# Fitting a helical minibinder to a bacterial sulfur carrier

The surface covered by this binder is a patch of β-strands and bordering loops on the sulfur carrier subunit of bacterial molybdopterin synthase. Nonpolar side chains lie there alongside charged ones and exposed backbone groups. The 93-residue binder lays two helices against the patch.

Target sequence: MPVVYIPALMRDLTGGAERVEVEGATLRQVVNNLDARFPGAKARLCQEDRIRPGVAVAVDGEITRMGMLQAVRPDSEVHFVPAVSGGC

Starting binder sequence: VSEEDVRNLLRLFRILRRQVRRAPPSPDNAEFLMRTYQALHHELMFILRRTRSARSKRALKREARRVLRALARQFPDSPDVRRFVRRLERELQ

In silico complex, binder last:
Amino acid sequence: MPVVYIPALMRDLTGGAERVEVEGATLRQVVNNLDARFPGAKARLCQEDRIRPGVAVAVDGEITRMGMLQAVRPDSEVHFVPAVSGGC
Amino acid sequence: VSEEDVRNLLRLFRILRRQVRRAPPSPDNAEFLMRTYQALHHELMFILRRTRSARSKRALKREARRVLRALARQFPDSPDVRRFVRRLERELQ
Repeated sequence: MPVVYIPALMRDLTGGAERVEVEGATLRQVVNNLDARFPGAKARLCQEDRIRPGVAVAVDGEITRMGMLQAVRPDSEVHFVPAVSGGC
Repeated sequence: VSEEDVRNLLRLFRILRRQVRRAPPSPDNAEFLMRTYQALHHELMFILRRTRSARSKRALKREARRVLRALARQFPDSPDVRRFVRRLERELQ
């Protein structure tokens, strides 16, 4: 399973978990499964089913521009860096 | 804030620095990389307010400055990058 590293800014959603394993072969699947497990995660990371412009995503040591289409392997490491608050 | 939070952010700064150094100098690349740094900088400020380790603070700030310097070097003809780097360096003092 891919490993998602939870940034400090999102730690409230996961009850303190620093990393979680979630299924997914694409970033979309990973985000959807993360949100199913921790409600509110997708809203924090996404807008209109797209990664928010102010969120950075690293997959396997590369910060990606592919958004939800980014491929994810079963041994992938995924890092999210969440959006700046105040983006009403 | 844990030691893993510090390690992960250090790793992300190193990743970003490498990508900055390899990016062709274009306005689109500059905008993407500045936006990415801003996201990491936001996480940095959160961690700095909550970590007690002076060593961790120094290490995080050092890596952040390395990314900012790499941005300035990779995009020498961009006034936007120059202004961005100066602003964020002041925040690290």

All structures and outcomes here are computed predictions, with no experimental measurements behind them. Each candidate is compared with its parent, the best design so far, and its substitutions are carried forward only if it improves on that parent. Substitutions always refer to the binder.

## The strand face and its bordering loops

The first candidate, R11V/A39Y, is predicted to render the binder far less sticky toward the target. On helix 1, binder Arg11 forms a salt bridge with target Glu77 and a hydrogen bond to target His79, and valine can make neither. On helix 2, Ala39 only grazes the target, whereas tyrosine lies against target residues Pro53 through Ala56 and hydrogen-bonds to the Pro53 backbone. Helix 1 also loses contacts elsewhere, so the ring may be a wedge, although the missing arginine could equally be responsible.

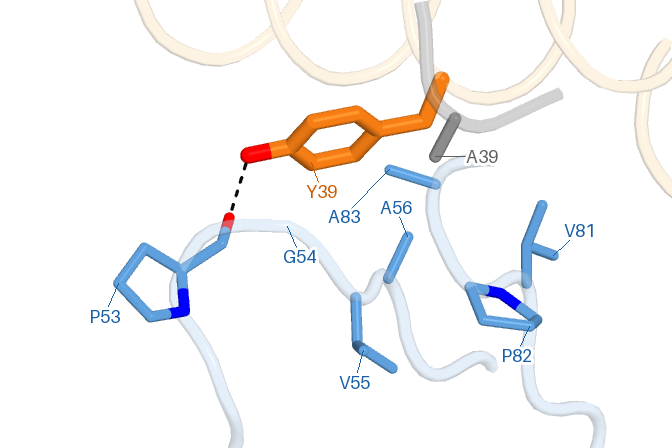
A39Y near target Pro53, Gly54, Val55 and Ala56, with the old side chain gray, the new one orange and target residues blue. Throughout, dashed lines are the polar contacts of just the one model drawn; the text counts only contacts that most of the models share.

For D5G/H42D, the computed verdict is detrimental. Binder Asp5, early in helix 1, gives up its salt bridge with target Arg11, and glycine generally makes a helix less stable. On helix 2, aspartate still rests against target Val84, as His42 does, but puts a negative charge beside a nonpolar group. Either could explain the decline.

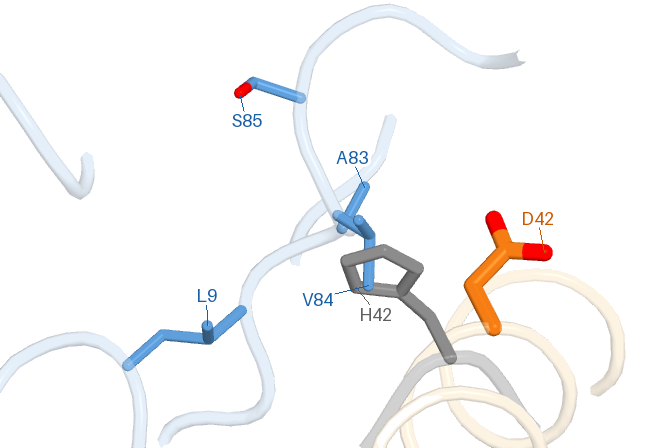
H42D beside target Leu9, Ala83 and Val84.

In the modelled complex, R11S/L12Y is a strongly affinity-reducing change. Both helix 1 residues meet target His79 in the parent, but the candidate has no reliable placement from which to read new contacts. Serine cannot replace the salt bridge to target Glu77, and tyrosine may be too large for the leucine's space.

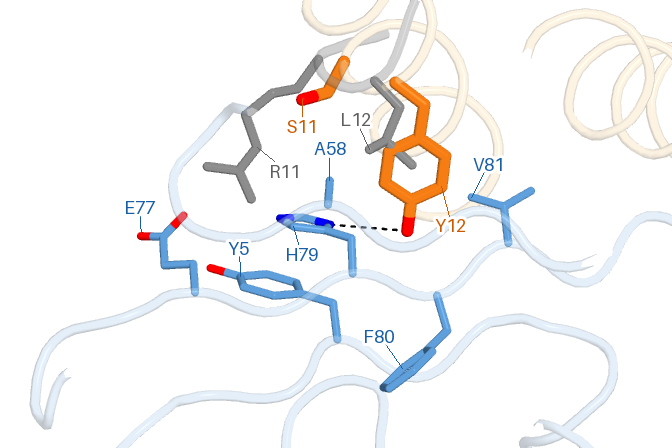
R11S and L12Y with target Glu77, His79 and Val81.

N29M/R35M leaves the binder about as sticky as its parent in the prediction. Helix 2 loses two hydrogen bonds, from Asn29 to target Arg65 and from Arg35 to the backbone of target Pro53. The first methionine merely brushes that arginine, while the second lies against the proline. These bonds may be worth little, as is common where water competes, or added packing by binder His42 and Glu43 may offset them.

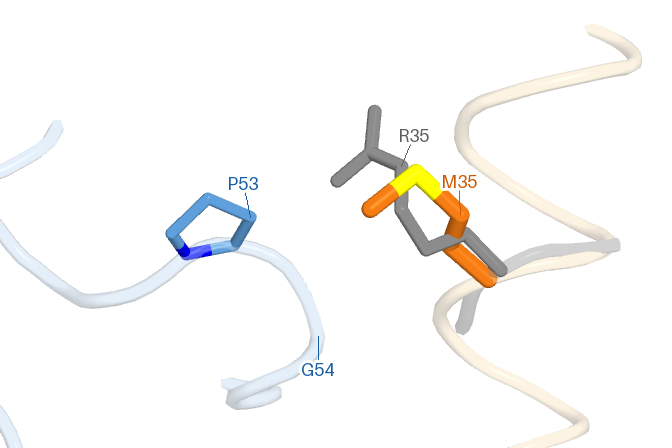
R35M next to target Pro53 and Gly54.

## Around target Ile63 and along the helices

The computed verdict on I15M/L40F is beneficial. On helix 1, Ile15 touches target Gly61 and Ile63, and the longer, flexible methionine reaches Ala58 and Glu62 as well. On helix 2, Leu40 meets target Val81, whereas phenylalanine spans Ala56, Ile63 and Val81. Both appear to cover this largely nonpolar area more fully, though their shares of the gain cannot be separated. This candidate becomes the parent.

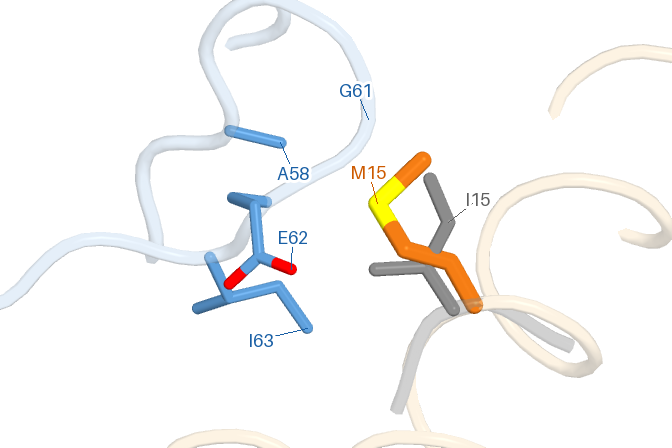
I15M with target Ala58, Gly61, Glu62 and Ile63.

M15N/F32Q is predicted to reduce affinity sharply. In the parent, both Met15 and helix 2's Phe32 contact target Ile63, and the ring also lies against target Arg65. With polar amides in their places, the binder finds no convincing position, plausibly because amides are poor partners for a hydrocarbon side chain.

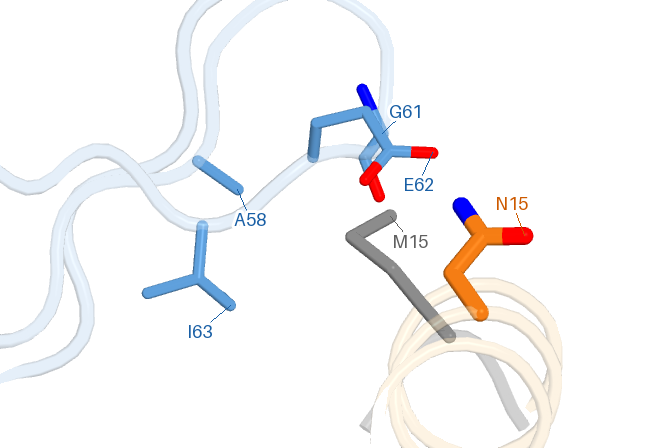
M15N near target Ala58, Gly61 and Ile63.

R35N/F46Y makes the modelled binder neither appreciably more nor less sticky. The shorter Asn35 loses the hydrogen bond to the backbone of target Pro53, again suggesting that this bond is dispensable. Farther along helix 2, tyrosine covers target Ala8 and Leu9 just as Phe46 does, so its hydroxyl seems to change little.

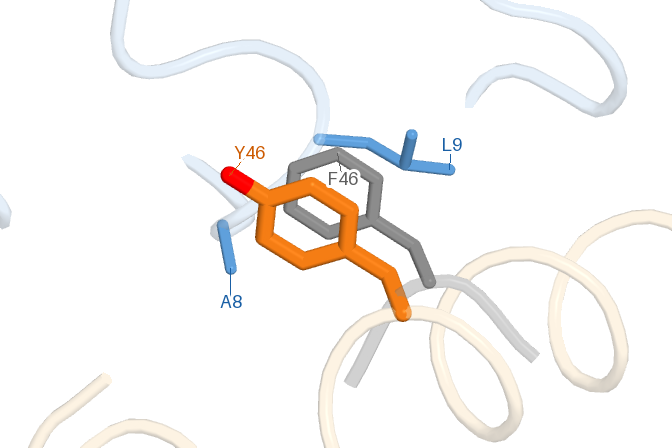
F46Y beside target Ala8 and Leu9.

L12P/A39R is judged severely detrimental in the prediction. Binder residue 12 moves from target His79 to Val81, and the long Arg39 only skims target Pro53. The whole binder shifts, breaking polar contacts at the start of helix 1. Proline probably distorts that helix, while arginine may not fit where alanine sits.

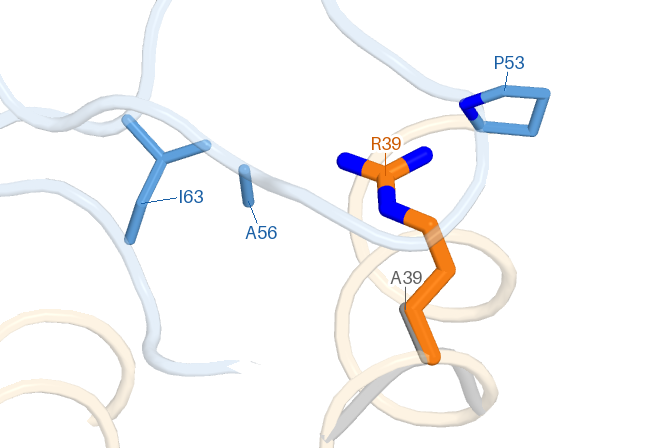
A39R with target Pro53, Ala56 and Ile63, the old binder superimposed on the new pose.

E4Q/L12W is expected to be a strongly affinity-reducing change. Binder Glu4 lies against target Glu18 and pairs with target Arg19, so neutral glutamine removes both a repulsion and an attraction. Tryptophan extends the contact of binder residue 12 from target His79 to Phe80 and Val81, yet binder Glu43 loses its hydrogen bond to the backbone of target Leu9. A larger side chain can touch more residues while perhaps spoiling the fit elsewhere.

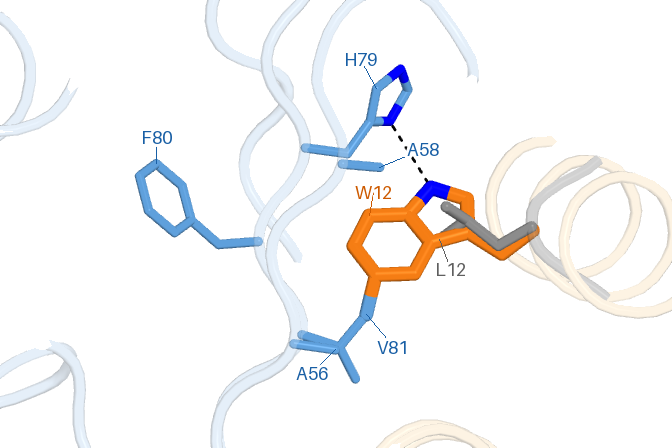
L12W with target His79, Phe80 and Val81.

## The flanks at target Pro7 and Arg65, and the surface between

D5W/F32W is predicted to render the binder stickier. Binder Asp5 pairs with target Arg11 but sits near the like charge of target Glu18. Tryptophan trades both interactions for a hydrogen bond to the backbone of target Ile6 and packing against Pro7, Ala8, Arg11 and Glu18. Its indole offers a broad face and an NH donor, which seem to suit this loop.

Binder Trp32 keeps the phenylalanine's contacts with target Ile63 and Arg65, and binder Arg18 gains a hydrogen bond to the backbone of target Gly61. The contacts change more at position 5, but either tryptophan could contribute. Both join Met15 and Phe40 in the new parent.

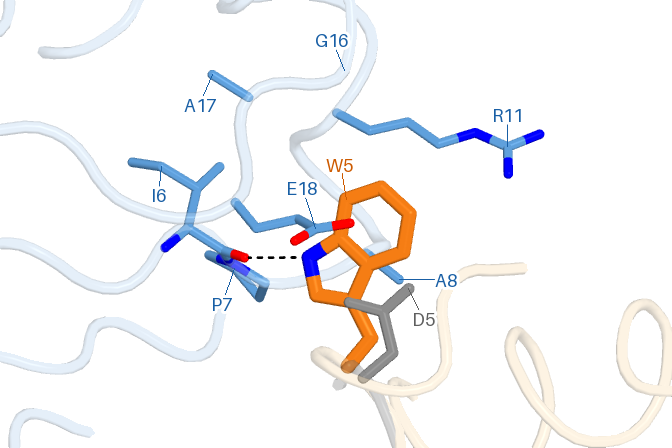
D5W among target Ile6, Pro7, Ala8, Arg11 and Glu18.

For W32Y/E43R, the computed verdict is severely detrimental. In the parent, Glu43 of helix 2 hydrogen-bonds to the backbone of target Ala8 and Leu9. A carboxylate accepts bonds from backbone NH groups, a role arginine cannot fill. Tyrosine also offers target Ile63 and Arg65 a smaller ring. Both explanations are tentative, since no dependable complex emerges.

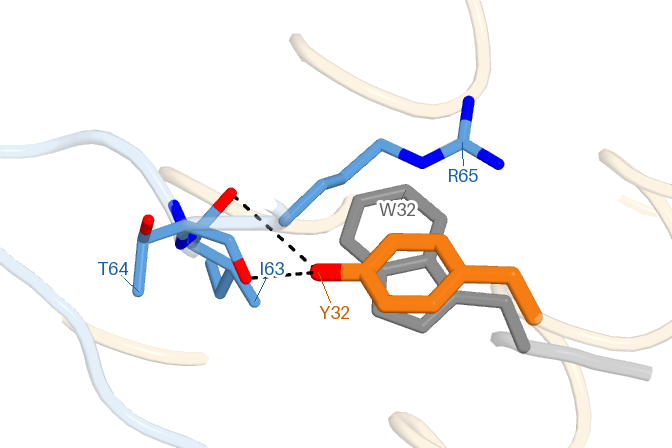
W32Y beside target Ile63, Thr64 and Arg65.

D28E/F40A greatly lowers the modelled affinity. Alanine abandons binder Phe40's contacts with target Ala56 and Ile63 and scarcely reaches Val81, probably leaving a hollow. Earlier in helix 2, Glu28 fails to keep Asp28's salt bridge with target Arg65, a reminder that conserving charge need not conserve geometry.

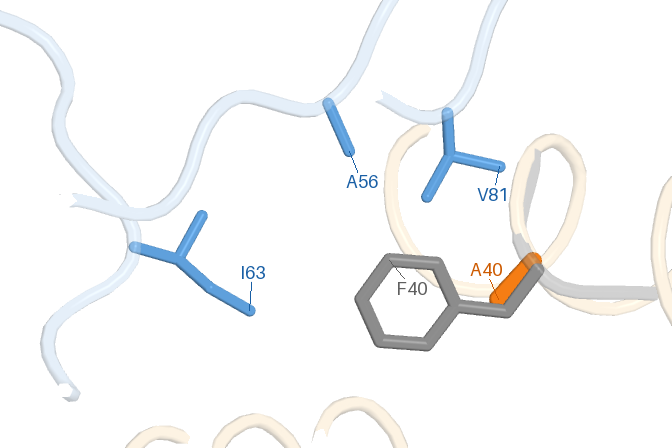
F40A with target Ala56, Ile63 and Val81.

F46R/R50E leaves the binder far less sticky in the prediction. Binder Phe46 rests on target Ala8, Leu9 and Arg11, while binder Arg50 lies close to that same arginine. Reversing the charge at position 50 might seem to invite a salt bridge, but neither new residue holds a contact, and binder Trp5 loses its backbone hydrogen bond. Arg46 may simply reintroduce the repulsion while sacrificing the packing.

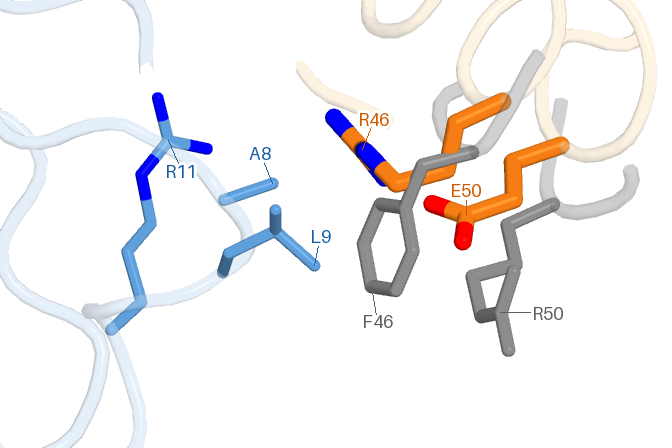
F46R and R50E near target Ala8, Leu9 and Arg11.

The prediction rates W5D/R11A as highly detrimental. Aspartate restores the salt bridge to target Arg11, along with the repulsion from target Glu18, and forfeits the indole's packing and hydrogen bond. Alanine removes binder Arg11's salt bridge to target Glu77. The recovered ion pair apparently cannot pay for these combined losses.

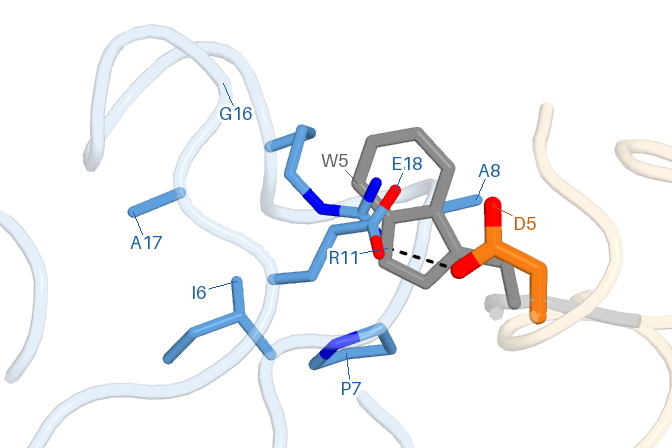
W5D among target Ile6, Pro7, Arg11 and Glu18.

L9I/W32F is a strongly affinity-reducing change in the model. Binder residue 9 has no lasting target contact in either form, and Phe32 still meets target Ile63 and Arg65, so the local contacts do not explain the result. Binder Trp5 does lose its hold on target Ile6 and Pro7. A β-branched isoleucine one turn away might disturb helix 1, or the smaller ring might alter how the binder sits.

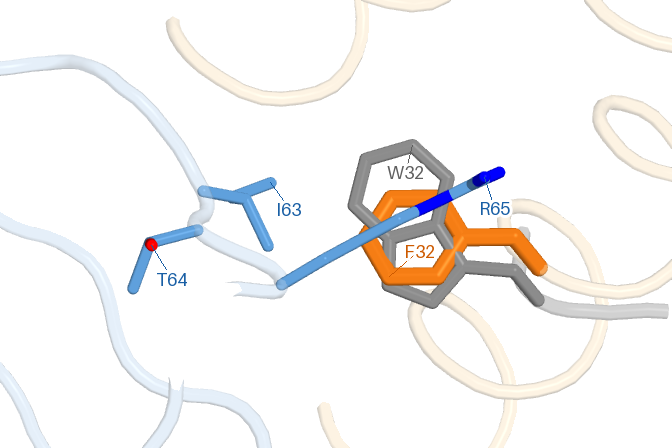
W32F beside target Ile63, Thr64 and Arg65.

## From the rim to the middle of the interface

E4Y/F46Q leaves predicted stickiness about the same. Replacing binder Glu4 removes a like charge near target Glu18, and the tyrosine lies against target Tyr5 and Glu18 while hydrogen-bonding to the backbone of Ile6 and Glu18. Binder Gln46 keeps target Leu9 but releases Ala8 and Arg11. A gain and a loss may cancel, or both may be small.

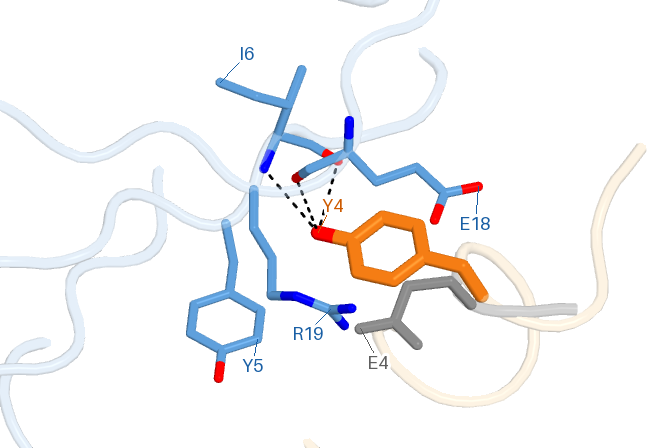
E4Y with target Tyr5, Ile6, Glu18 and Arg19.

The computed verdict on R18K/F40S is severely detrimental. On helix 1, lysine does not maintain Arg18's hydrogen bond to the backbone of target Gly61. Small, polar Ser40 hardly reaches target Val81 and loses Ala56 and Ile63. The resemblance to F40A suggests that this site needs nonpolar bulk, although neither substitution is tested alone.

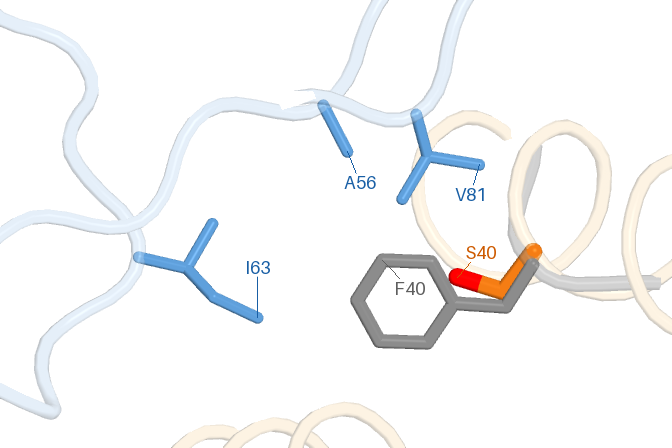
F40S with target Ala56, Ile63 and Val81.

M15R/E43Q is predicted to cut affinity steeply, and the binder's placement becomes uncertain. Binder Met15 touches target Gly61 in the parent, and arginine would bring a charge into largely nonpolar surroundings. Glutamine preserves the shape of binder Glu43, but its neutral amide probably holds the backbone of target Ala8 and Leu9 less well.

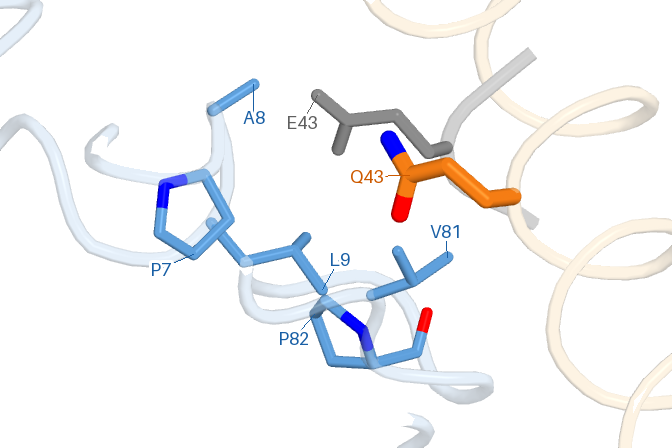
E43Q near target Pro7, Ala8 and Leu9.

L16P/T36I renders the modelled binder far less sticky. Leu16 on helix 1 and Thr36 on helix 2 both contact target Ile63 in the parent, and the candidate yields no trustworthy arrangement for comparison. Proline lacks the backbone NH that a helix needs and is the likelier cause, though isoleucine could also crowd the site.

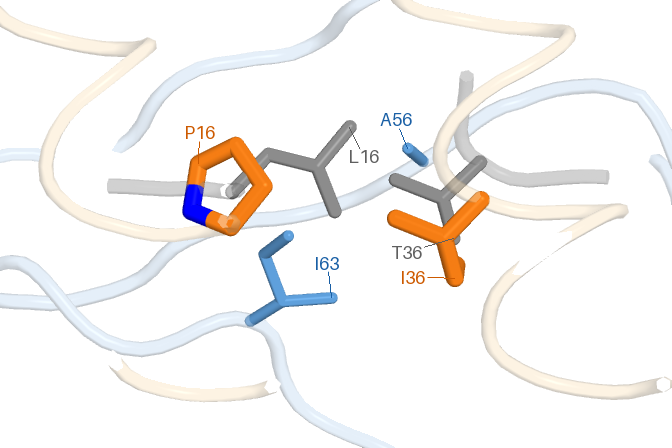
L16P and T36I with target Ala56 and Ile63.

## The interface as a whole

The best design is D5W/I15M/F32W/L40F, which is predicted to bind far better than the starting binder and forms a confidently modelled interface.

Final binder sequence: VSEEWVRNLLRLFRMLRRQVRRAPPSPDNAEWLMRTYQAFHHELMFILRRTRSARSKRALKREARRVLRALARQFPDSPDVRRFVRRLERELQ

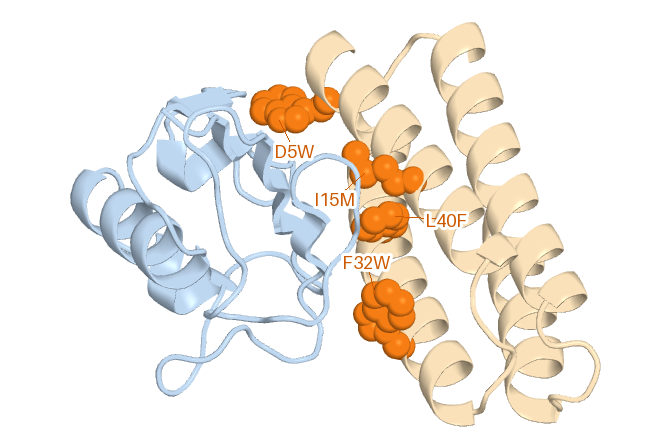
The final complex, with the target pale blue, the binder pale orange and side chains that differ from the start as orange spheres.

Because the substitutions come in pairs, preferences at single positions remain inferences. The predictions favor generous nonpolar cover around target Ala56, Ile63 and Val81, supplied by binder Met15, Leu16, Trp32 and Phe40. At the target loop from Ile6 to Leu9, they favor side chains that both pack and bond to backbone: tryptophan at binder position 5 and glutamate at 43. They also favor keeping binder Arg11 opposite target Glu77, a moderately sized leucine at 12 and a small residue at 39.

Binder positions 4, 29 and 35 appear more forgiving, and 46 accepts tyrosine or glutamine in the pairs tried. The predictions argue against proline within helix 1, bulky replacements at 12 or 39, polar residues at 15, small ones at 40, and positive charge at 43 or 46.